User: This site on a Legionella ankyrin repeat protein mixes acidic, basic and hydrophobic side chains across helices and a loop. How can a 76-residue minibinder cover the greasy parts while satisfying the charges?

Target: MYTRARFGKELKERVSFQEDIRKIAAWAHEVYIEGSPDQDVEFLRILLILNKMEDGPEFSICFKRLNEIADDLIAGKRNINMDY

Starting binder: SVSIRRILRRKLKRFKGRDPRTAKFRILDMILLFGIIDGIEITPEEAIEILEELKDEDDDEDFKEVLREVIERLRA

Structure prediction before any mutation:
């Protein structure tokens, strides 16, 4: 089961390898499915926004921004900016 | 519309084979958050239509029961 920090560390690793955006998006959906009781609503929202990257280029988030999101998740930041 | 239908059906199918209680809660959150968070607006009525179509065509009895329960919750 994924915490914010654990997800952020793995996201940062996938970004460092420049993994295919659609694979990152699919992975985010798998994390969402596994979820846990009392899930952090902001975290669930972030997972779905990341998954949306597979649905069209207009939803793509560049690797620089994904790395920043990963750092924010690792740090436990709240109200993470998902605008692009 | 057609694009939203295709997207939602694909995402719903990823819940097959998962724990039914977890799947139900995740699907409800996805529909409510999805329709609000990402600028893709889907009404409960539109979601129900898509869920019923998928329920009627799928052969996995556990998955069909999850979909039926989600539909029930959306109508409440």
């Amino acid at each position: 089961m994924y915490t914010r920090a654990r997800f952020g560390k793995e996201l940062k690793e996938r970004v460092s390898f420049q993994e295919d955006i659609r694979k990152i998006a699919a992975w985010a959906h798998e994390v969402y499915i596994e979820g846990s009781p009392d899930q952090d609503v902001e975290f669930l929202r972030i997972l779905l926004i990341l998954n949306k990257m597979e649905d069209g280029p207009e939803f793509s988030i560049c690797f620089k921004r994904l790395n920043e999101i990963a750092d924010d998740l690792i740090a436990g930041k709240r109200n993470i900016n998902m605008d692009y | 519309s057609v694009s939203i239908r295709r997207i939602l059906r694909r995402k719903l199918k990823r819940f097959k084979g998962r724990d039914p209680r977890t799947a139900k809660f995740r699907i409800l959150d996805m529909i409510l958050l999805f329709g609000i968070i990402d600028g893709i607006e889907i009404t409960p009525e539109e979601a129900i239509e898509i869920l019923e179509e998928l329920k009627d065509e799928d052969d996995d009895e556990d998955f069909k029961e999850v979909l039926r329960e989600v539909i029930e919750r959306l109508r409440a």

Expert: Each trial tests edits on the template, the best design so far. All structures and binding effects here are predicted, not measured. Edited positions belong to the binder, and the residues they touch belong to the target.

User: In helix 2, F25 has no steady partner, while R26 lies against target Y32 and I33. What do F to R at position 25 and R to L at position 26 do?

Expert: They are predicted to impair binding. L26 keeps both partners and adds G35, and R25 stays free, so the contacts don't explain the loss.

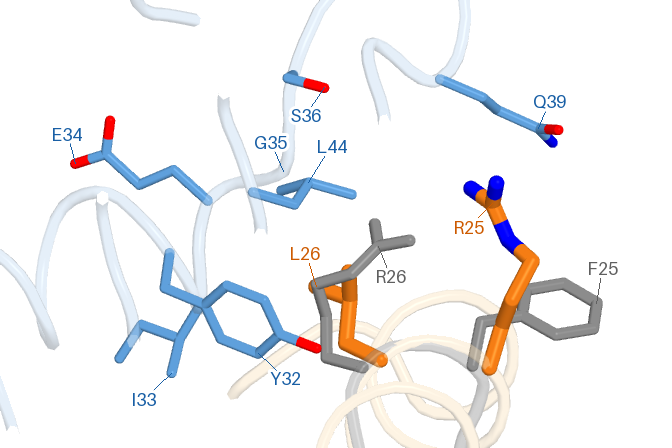
R to L at position 26 and F to R at position 25 near target Y32 and I33, with old side chains gray, new ones orange and target residues blue. The close-ups each come from a single predicted structure, whose polar contacts are dashed; some don't hold up in repeat predictions, and the text doesn't count them.

User: In helix 1, R10 pairs with target D55, and K11 with E54 and D55. Do R to L at position 10 and K to G at position 11 make a better binder?

Expert: No, a far poorer one is predicted, with no reliable bound arrangement. The acidic patch probably misses both positive charges, and glycine may loosen the helix.

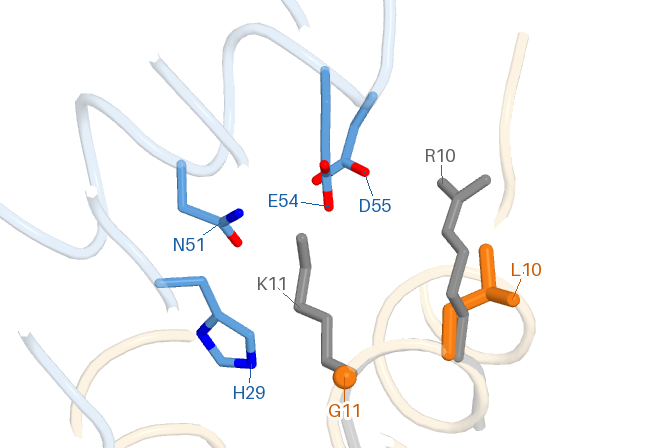
K to G at position 11 and R to L at position 10, overlaid on the template's pose near target E54 and D55.

User: I7 touches target D55 alongside those salt bridges, and M30 touches Y32 and L48. Would I regret ordering I to V at position 7, R to W at 10, K to E at 11 and M to V at 30?

Expert: Probably; predicted binding gets far worse, and the binder's placement is uncertain. E11 would face two acids, so repulsion plausibly contributes.

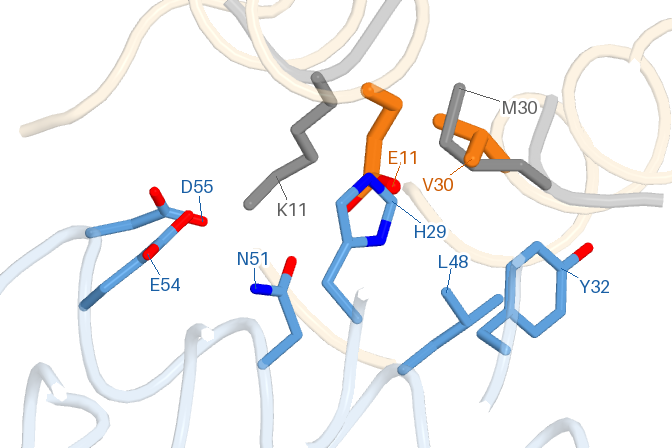
K to E at position 11 and M to V at position 30, overlaid on the template's pose near target Y32, E54 and D55.

User: In helix 2, T22 grazes target I33 and E34, D29 grazes Y32 and L44, and L33 lacks a steady partner. What should I expect from T to R at position 22, D to L at 29 and L to F at 33?

Expert: They are expected to diminish binding greatly. No dependable complex emerges, and the sparse original contacts don't explain why.

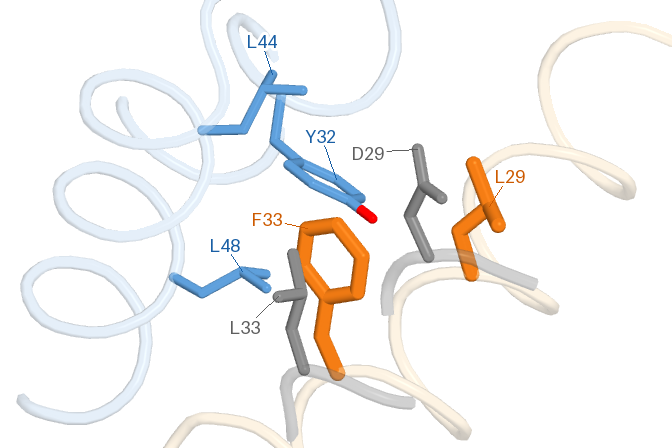
L to F at position 33 and D to L at position 29 near target Y32, L44 and L48.

User: I4 has no steady contact; in the loops, R18 meets target E30 and I33, and I40 meets F59. Is binding better or worse with I to L at position 4, R to Y at 18, R to H at 26 and I to V at 40?

Expert: Far worse than the template in the prediction, without a trustworthy pose. Losing R18's salt bridge and R26's fit against Y32 may both matter.

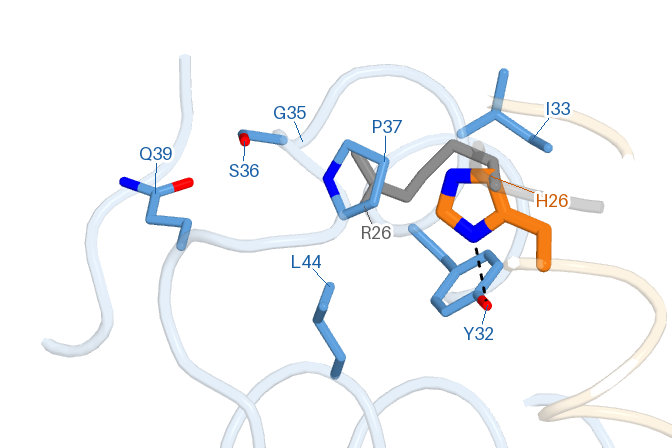
R to H at position 26 near target Y32 and I33.

User: R14 touches target H29 and pairs with E54, beside the bridges from R10 and K11. Do R to K at position 10, K to M at 11, R to E at 14 and R to Q at 26 strengthen or weaken the grip?

Expert: They greatly weaken the modelled grip and leave the pose unresolved. Helix 1 loses two positive charges and gains an acid, probably a poor match for target E54 and D55.

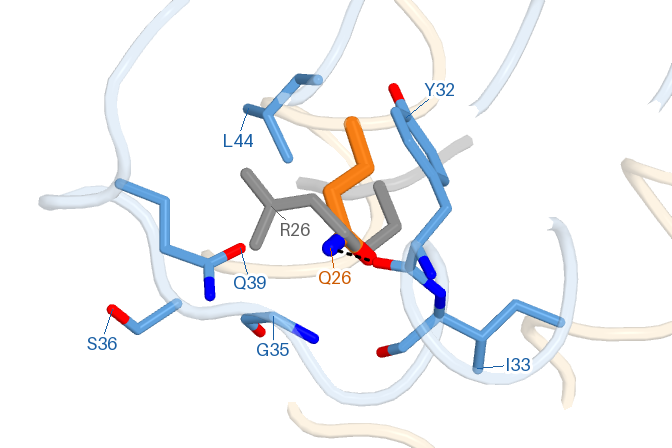
R to Q at position 26 near target Y32 and I33.

User: F15, in helix 1, rests on target H29, Y32 and I33. What happens with R to M at position 14, F to M at 15, R to S at 18 and R to Q at 26?

Expert: Predicted binding is severely impaired, with no convincing placement. Removing an aromatic ring and three arginines likely costs both packing and salt bridges.

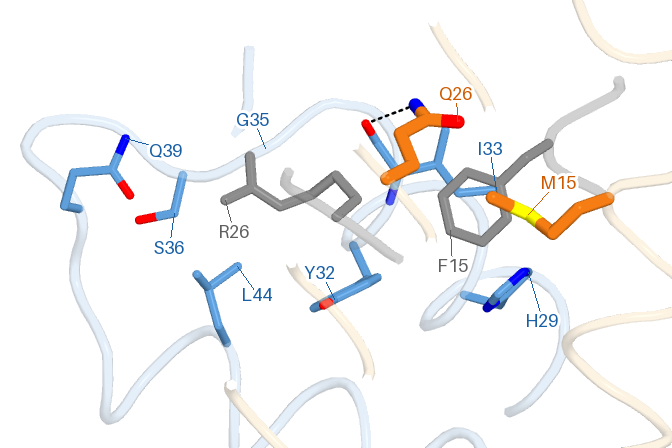
R to Q at position 26 and F to M at position 15 near target H29, Y32 and I33.

User: R14 pairs with target E54, R26 covers Y32 and I33, and L33 is unengaged. Do R to K at position 14, R to L at 26 and L to F at 33 make a better binder?

Expert: Yes, it is predicted to be better, and becomes the template. The pose shifts: K14 touches target H29 and I33, L26 adds G35, and F33 lies across R45, L48, I49 and K52. The ring plausibly covers surface that leucine misses, but L26 and F33 each also appear in a losing variant, so context seems to matter.

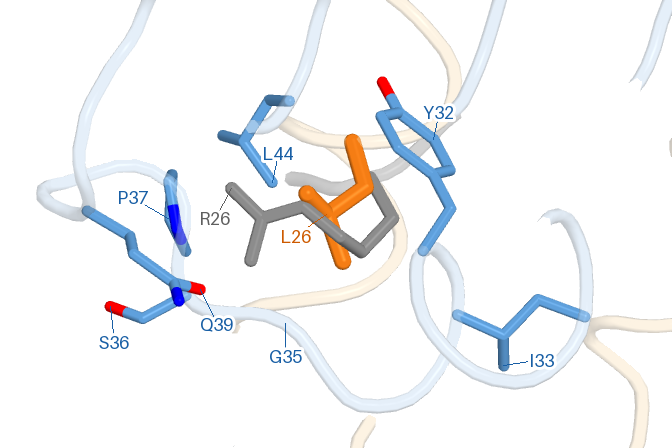
R to L at position 26 near target Y32, I33 and G35.

User: K11 and R18 retain their salt bridges, T22 now touches target P37, and F33 covers the L48 patch. Would I regret K to E at position 11, R to Y at 18, T to Q at 22 and F to W at 33?

Expert: Probably; computed binding is far worse, with no settled pose. Charge reversal beside target E54 and D55 is again a suspect, and tryptophan may be too bulky.

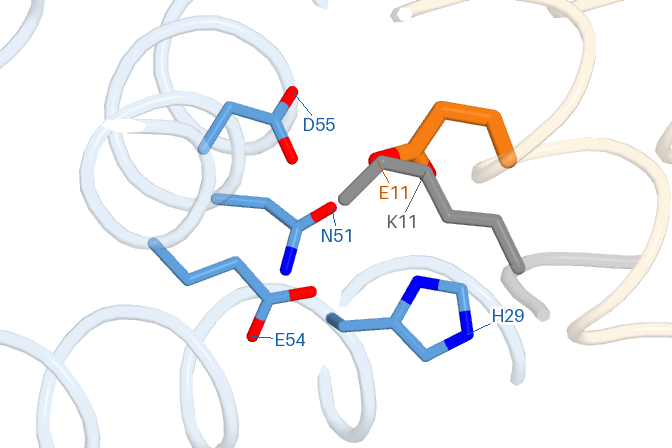
K to E at position 11 near target N51, E54 and D55.

User: R18 pairs with target E30, while L26 and M30 share Y32. What is the expected effect of R to K at position 18, L to F at 26 and M to L at 30?

Expert: Binding is expected to fall sharply, and no new contacts can be trusted. Charge is conserved, which suggests that side-chain shape matters here.

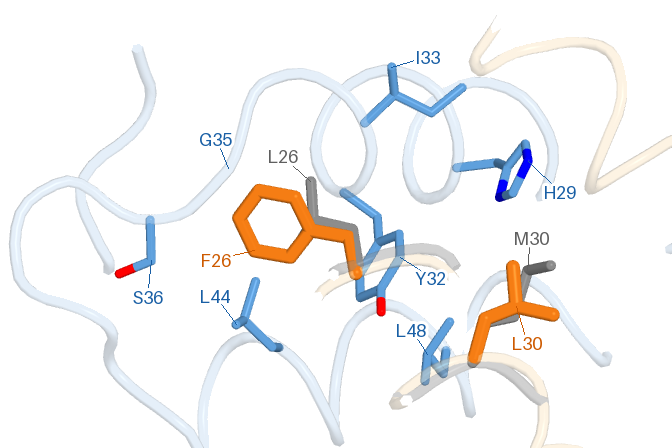
L to F at position 26 and M to L at position 30 near target Y32 and L48.

User: K11 also hydrogen-bonds to target N51, F15 covers Y32 and I33, D29 skims Y32 and L48, and F33 sits against L48. How does the binder fare with K to N at position 11, F to I at 15, D to Y at 29 and F to Q at 33?

Expert: Far worse than the template, by prediction, with no credible docking. It probably loses both charge pairing and hydrophobic cover.

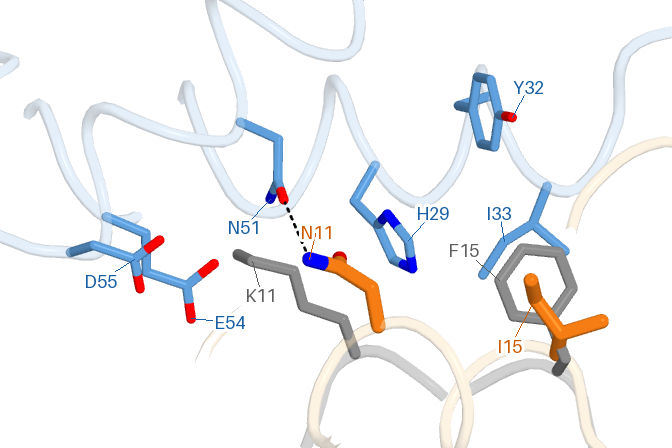
K to N at position 11 and F to I at position 15 near target Y32, I33 and E54.

User: R10 bridges target E54 and D55; L26 touches Y32, I33 and G35. Do R to N at position 10 and L to I at position 26 tighten or loosen the grip?

Expert: They loosen the predicted grip greatly, leaving the pose uncertain. Asparagine cannot form those salt bridges, and isoleucine's branch near the backbone may fit poorly.

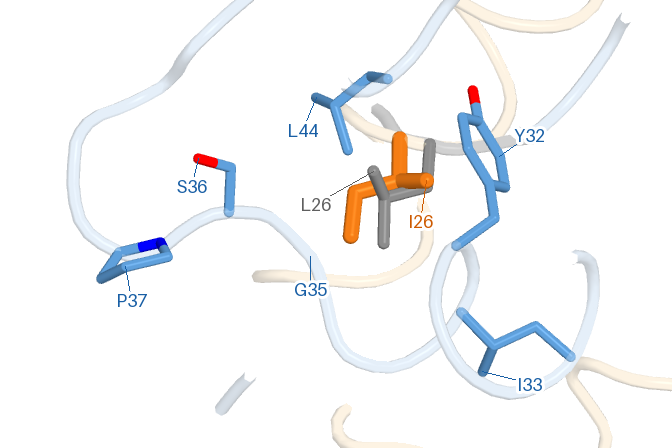
L to I at position 26 near target Y32, I33 and G35.

User: I4 and I36 lack steady partners, F25 touches target P37, and binder D38 pairs with K52. What do I to H at position 4, F to R at 25, I to E at 36 and D to N at 38 do?

Expert: They are predicted to enhance binding, and all enter the template. On helix 2, E36 gains a salt bridge to target R45, N38 hydrogen-bonds to K52 and R25 keeps P37, while F33 trades I49 for V41 and L44. H4 stays free. The new charge pair plausibly helps, though no edit is tested alone.

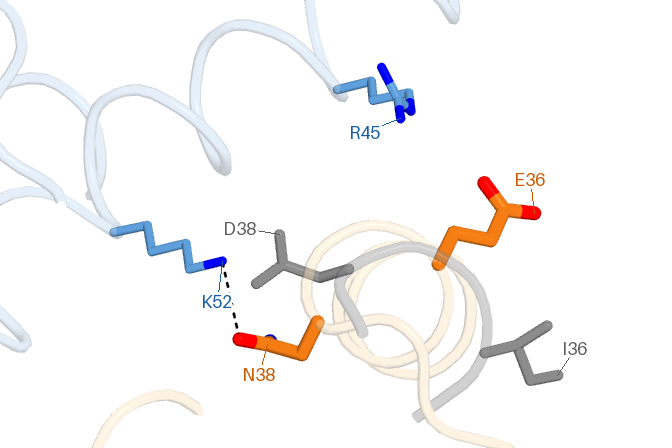
D to N at position 38 and I to E at position 36 near target R45 and K52.

User: R18 now bridges target E30 and E34, and N38 bonds to K52. Do R to N at position 18 and N to D at position 38 make a better binder?

Expert: No, the prediction is much poorer. The pose shifts, N18 hydrogen-bonds to the backbone of target I33, and binder D38 only brushes K52. A short, neutral side chain probably cannot replace arginine between two acids.

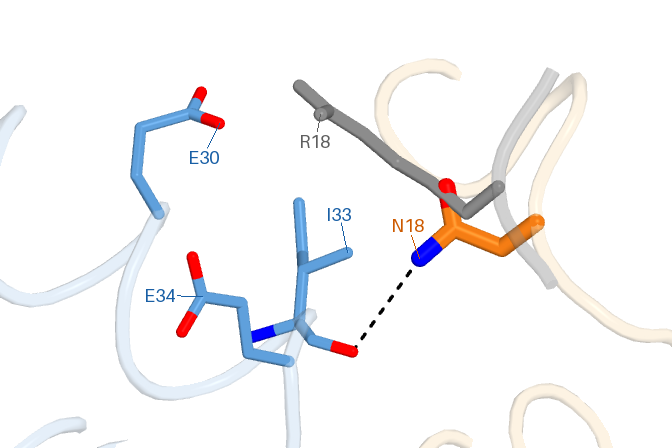
R to N at position 18 near target E30, I33 and E34.

User: D29 hardly reaches target Y32 and L44, while M30 touches H29, Y32 and L48. Would I regret D to L at position 29 and M to A at position 30?

Expert: No, predicted binding improves, and both join the template. L29 meets target P37, and A30 keeps the packing and backbone hydrogen bond with Y32. L26 also reaches P37, and R25 pairs with target D38. Leucine likely suits proline's nonpolar ring, and alanine may let helix 2 settle toward that loop.

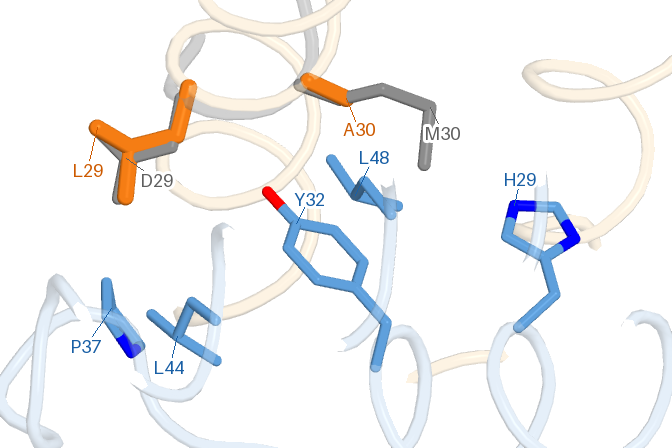
M to A at position 30 and D to L at position 29 near target Y32 and P37.

User: T22 touches target P37, while R21 and loop residue I42 make no lasting contact. What should I expect from R to E at position 21, T to R at 22 and I to L at 42?

Expert: Essentially no effect is expected, so the template stays. R22 adds a salt bridge to target E34 and hydrogen bonds to the E34 and G35 backbone, but R18 loses its packing against E34. Gains and losses may cancel.

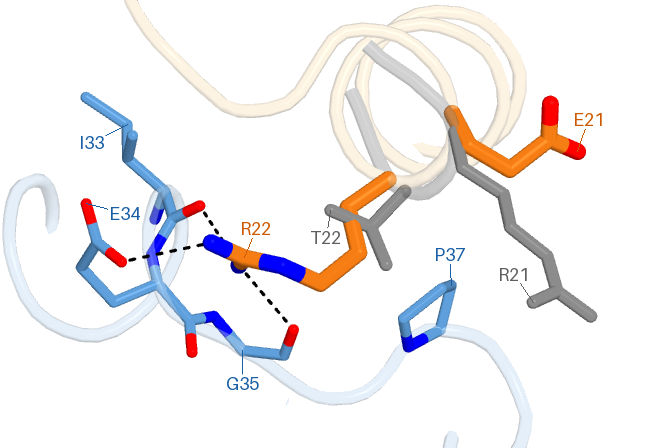
T to R at position 22 and R to E at position 21 near target E34, G35 and P37.

User: K14 touches target H29 and I33, R18 pairs with E34, L26 covers Y32 and P37, and F33 spans V41, L44, R45 and L48. Is binding better or worse with K to L at position 14, R to K at 18, L to A at 26 and F to L at 33?

Expert: Worse than the template, as modelled. L14 loses target I33, K18 loses E34, A26 keeps only its backbone bond, and L33 loses V41 and L44. The smaller side chains probably leave too much uncovered.

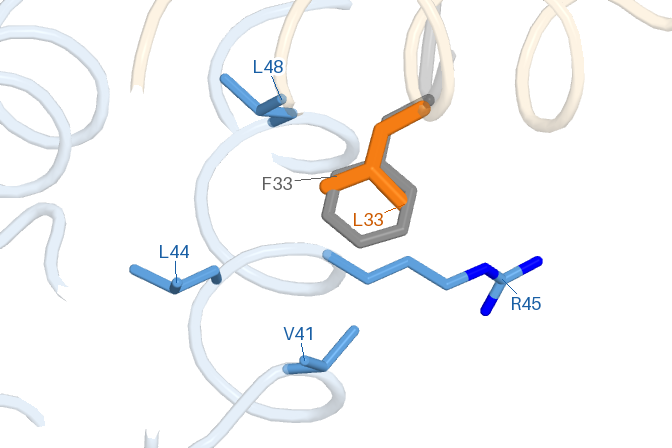
F to L at position 33 near target V41, L44, R45 and L48.

User: F15 and L26 share target Y32, while L26 and L29 share P37. Do F to L at position 15, L to I at 26 and L to M at 29 strengthen or weaken the grip?

Expert: They greatly weaken the computed grip. L15 keeps only target I33, I26 trades P37 for I33, and M29 moves to V41 and L44. Hydrophobicity alone seems insufficient without shapes that fit Y32 and P37.

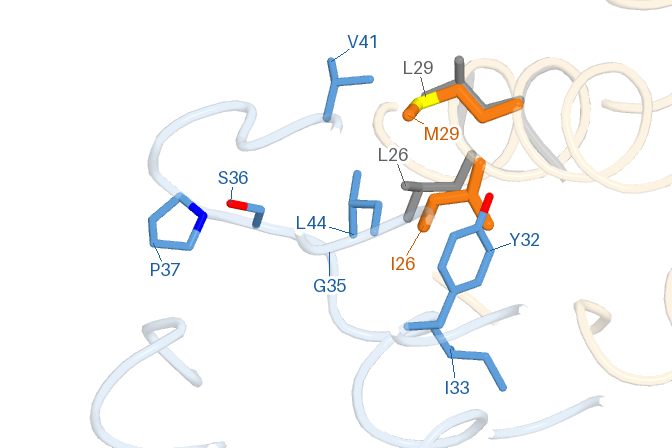
L to I at position 26 and L to M at position 29 near target Y32, P37 and L44.

User: R18 touches target I33 and pairs with E34, and E36 pairs with R45. What do R to V at position 18 and E to D at position 36 do?

Expert: They are predicted to impair binding severely. V18 touches only I33, and several neighboring contacts disappear. Since D36 keeps its salt bridge, losing the arginine is the likelier cause.

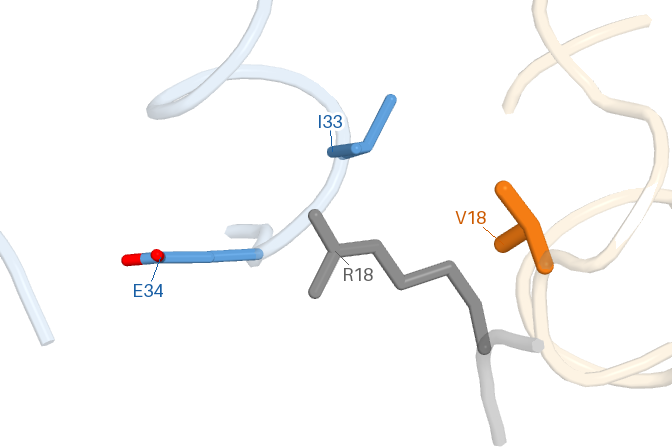
R to V at position 18 near target I33 and E34.

User: Which design is best overall?

Expert: The template carrying the edits of trials 8, 13 and 15, which is predicted to bind far better than the start and has a confidently modelled interface.

Final binder: SVSHRRILRRKLKKFKGRDPRTAKRLILLAILFFGEINGIEITPEEAIEILEELKDEDDDEDFKEVLREVIERLRA

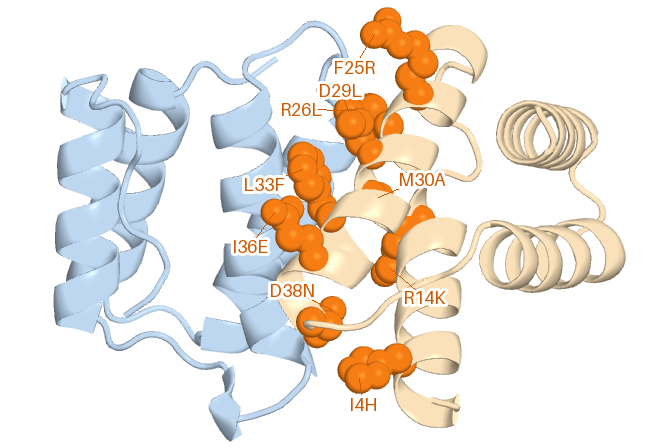
The final complex, with the target pale blue, the binder pale orange and side chains that differ from the start as orange spheres.

User: What does this target want from a binder?

Expert: The predictions favor a fitted hydrophobic center flanked by complementary charges, although edits always come in groups, so individual roles are inferred. In the center, they favor aromatic F15 against target Y32 and I33, leucines at 26 and 29 around P37, small A30 beside Y32, and aromatic F33 across V41, L44, R45 and L48.

Around it, they favor long, positive side chains facing the target's acids: R10 and K11 at the E54 and D55 patch, R18 at E34, and R25 at D38. Binder E36 supplies the acid opposite R45.

They disfavor neutralizing or reversing the charge at position 11, replacing R18 even with lysine, removing the ring at 15 or 33, and treating isoleucine as interchangeable with leucine at 26.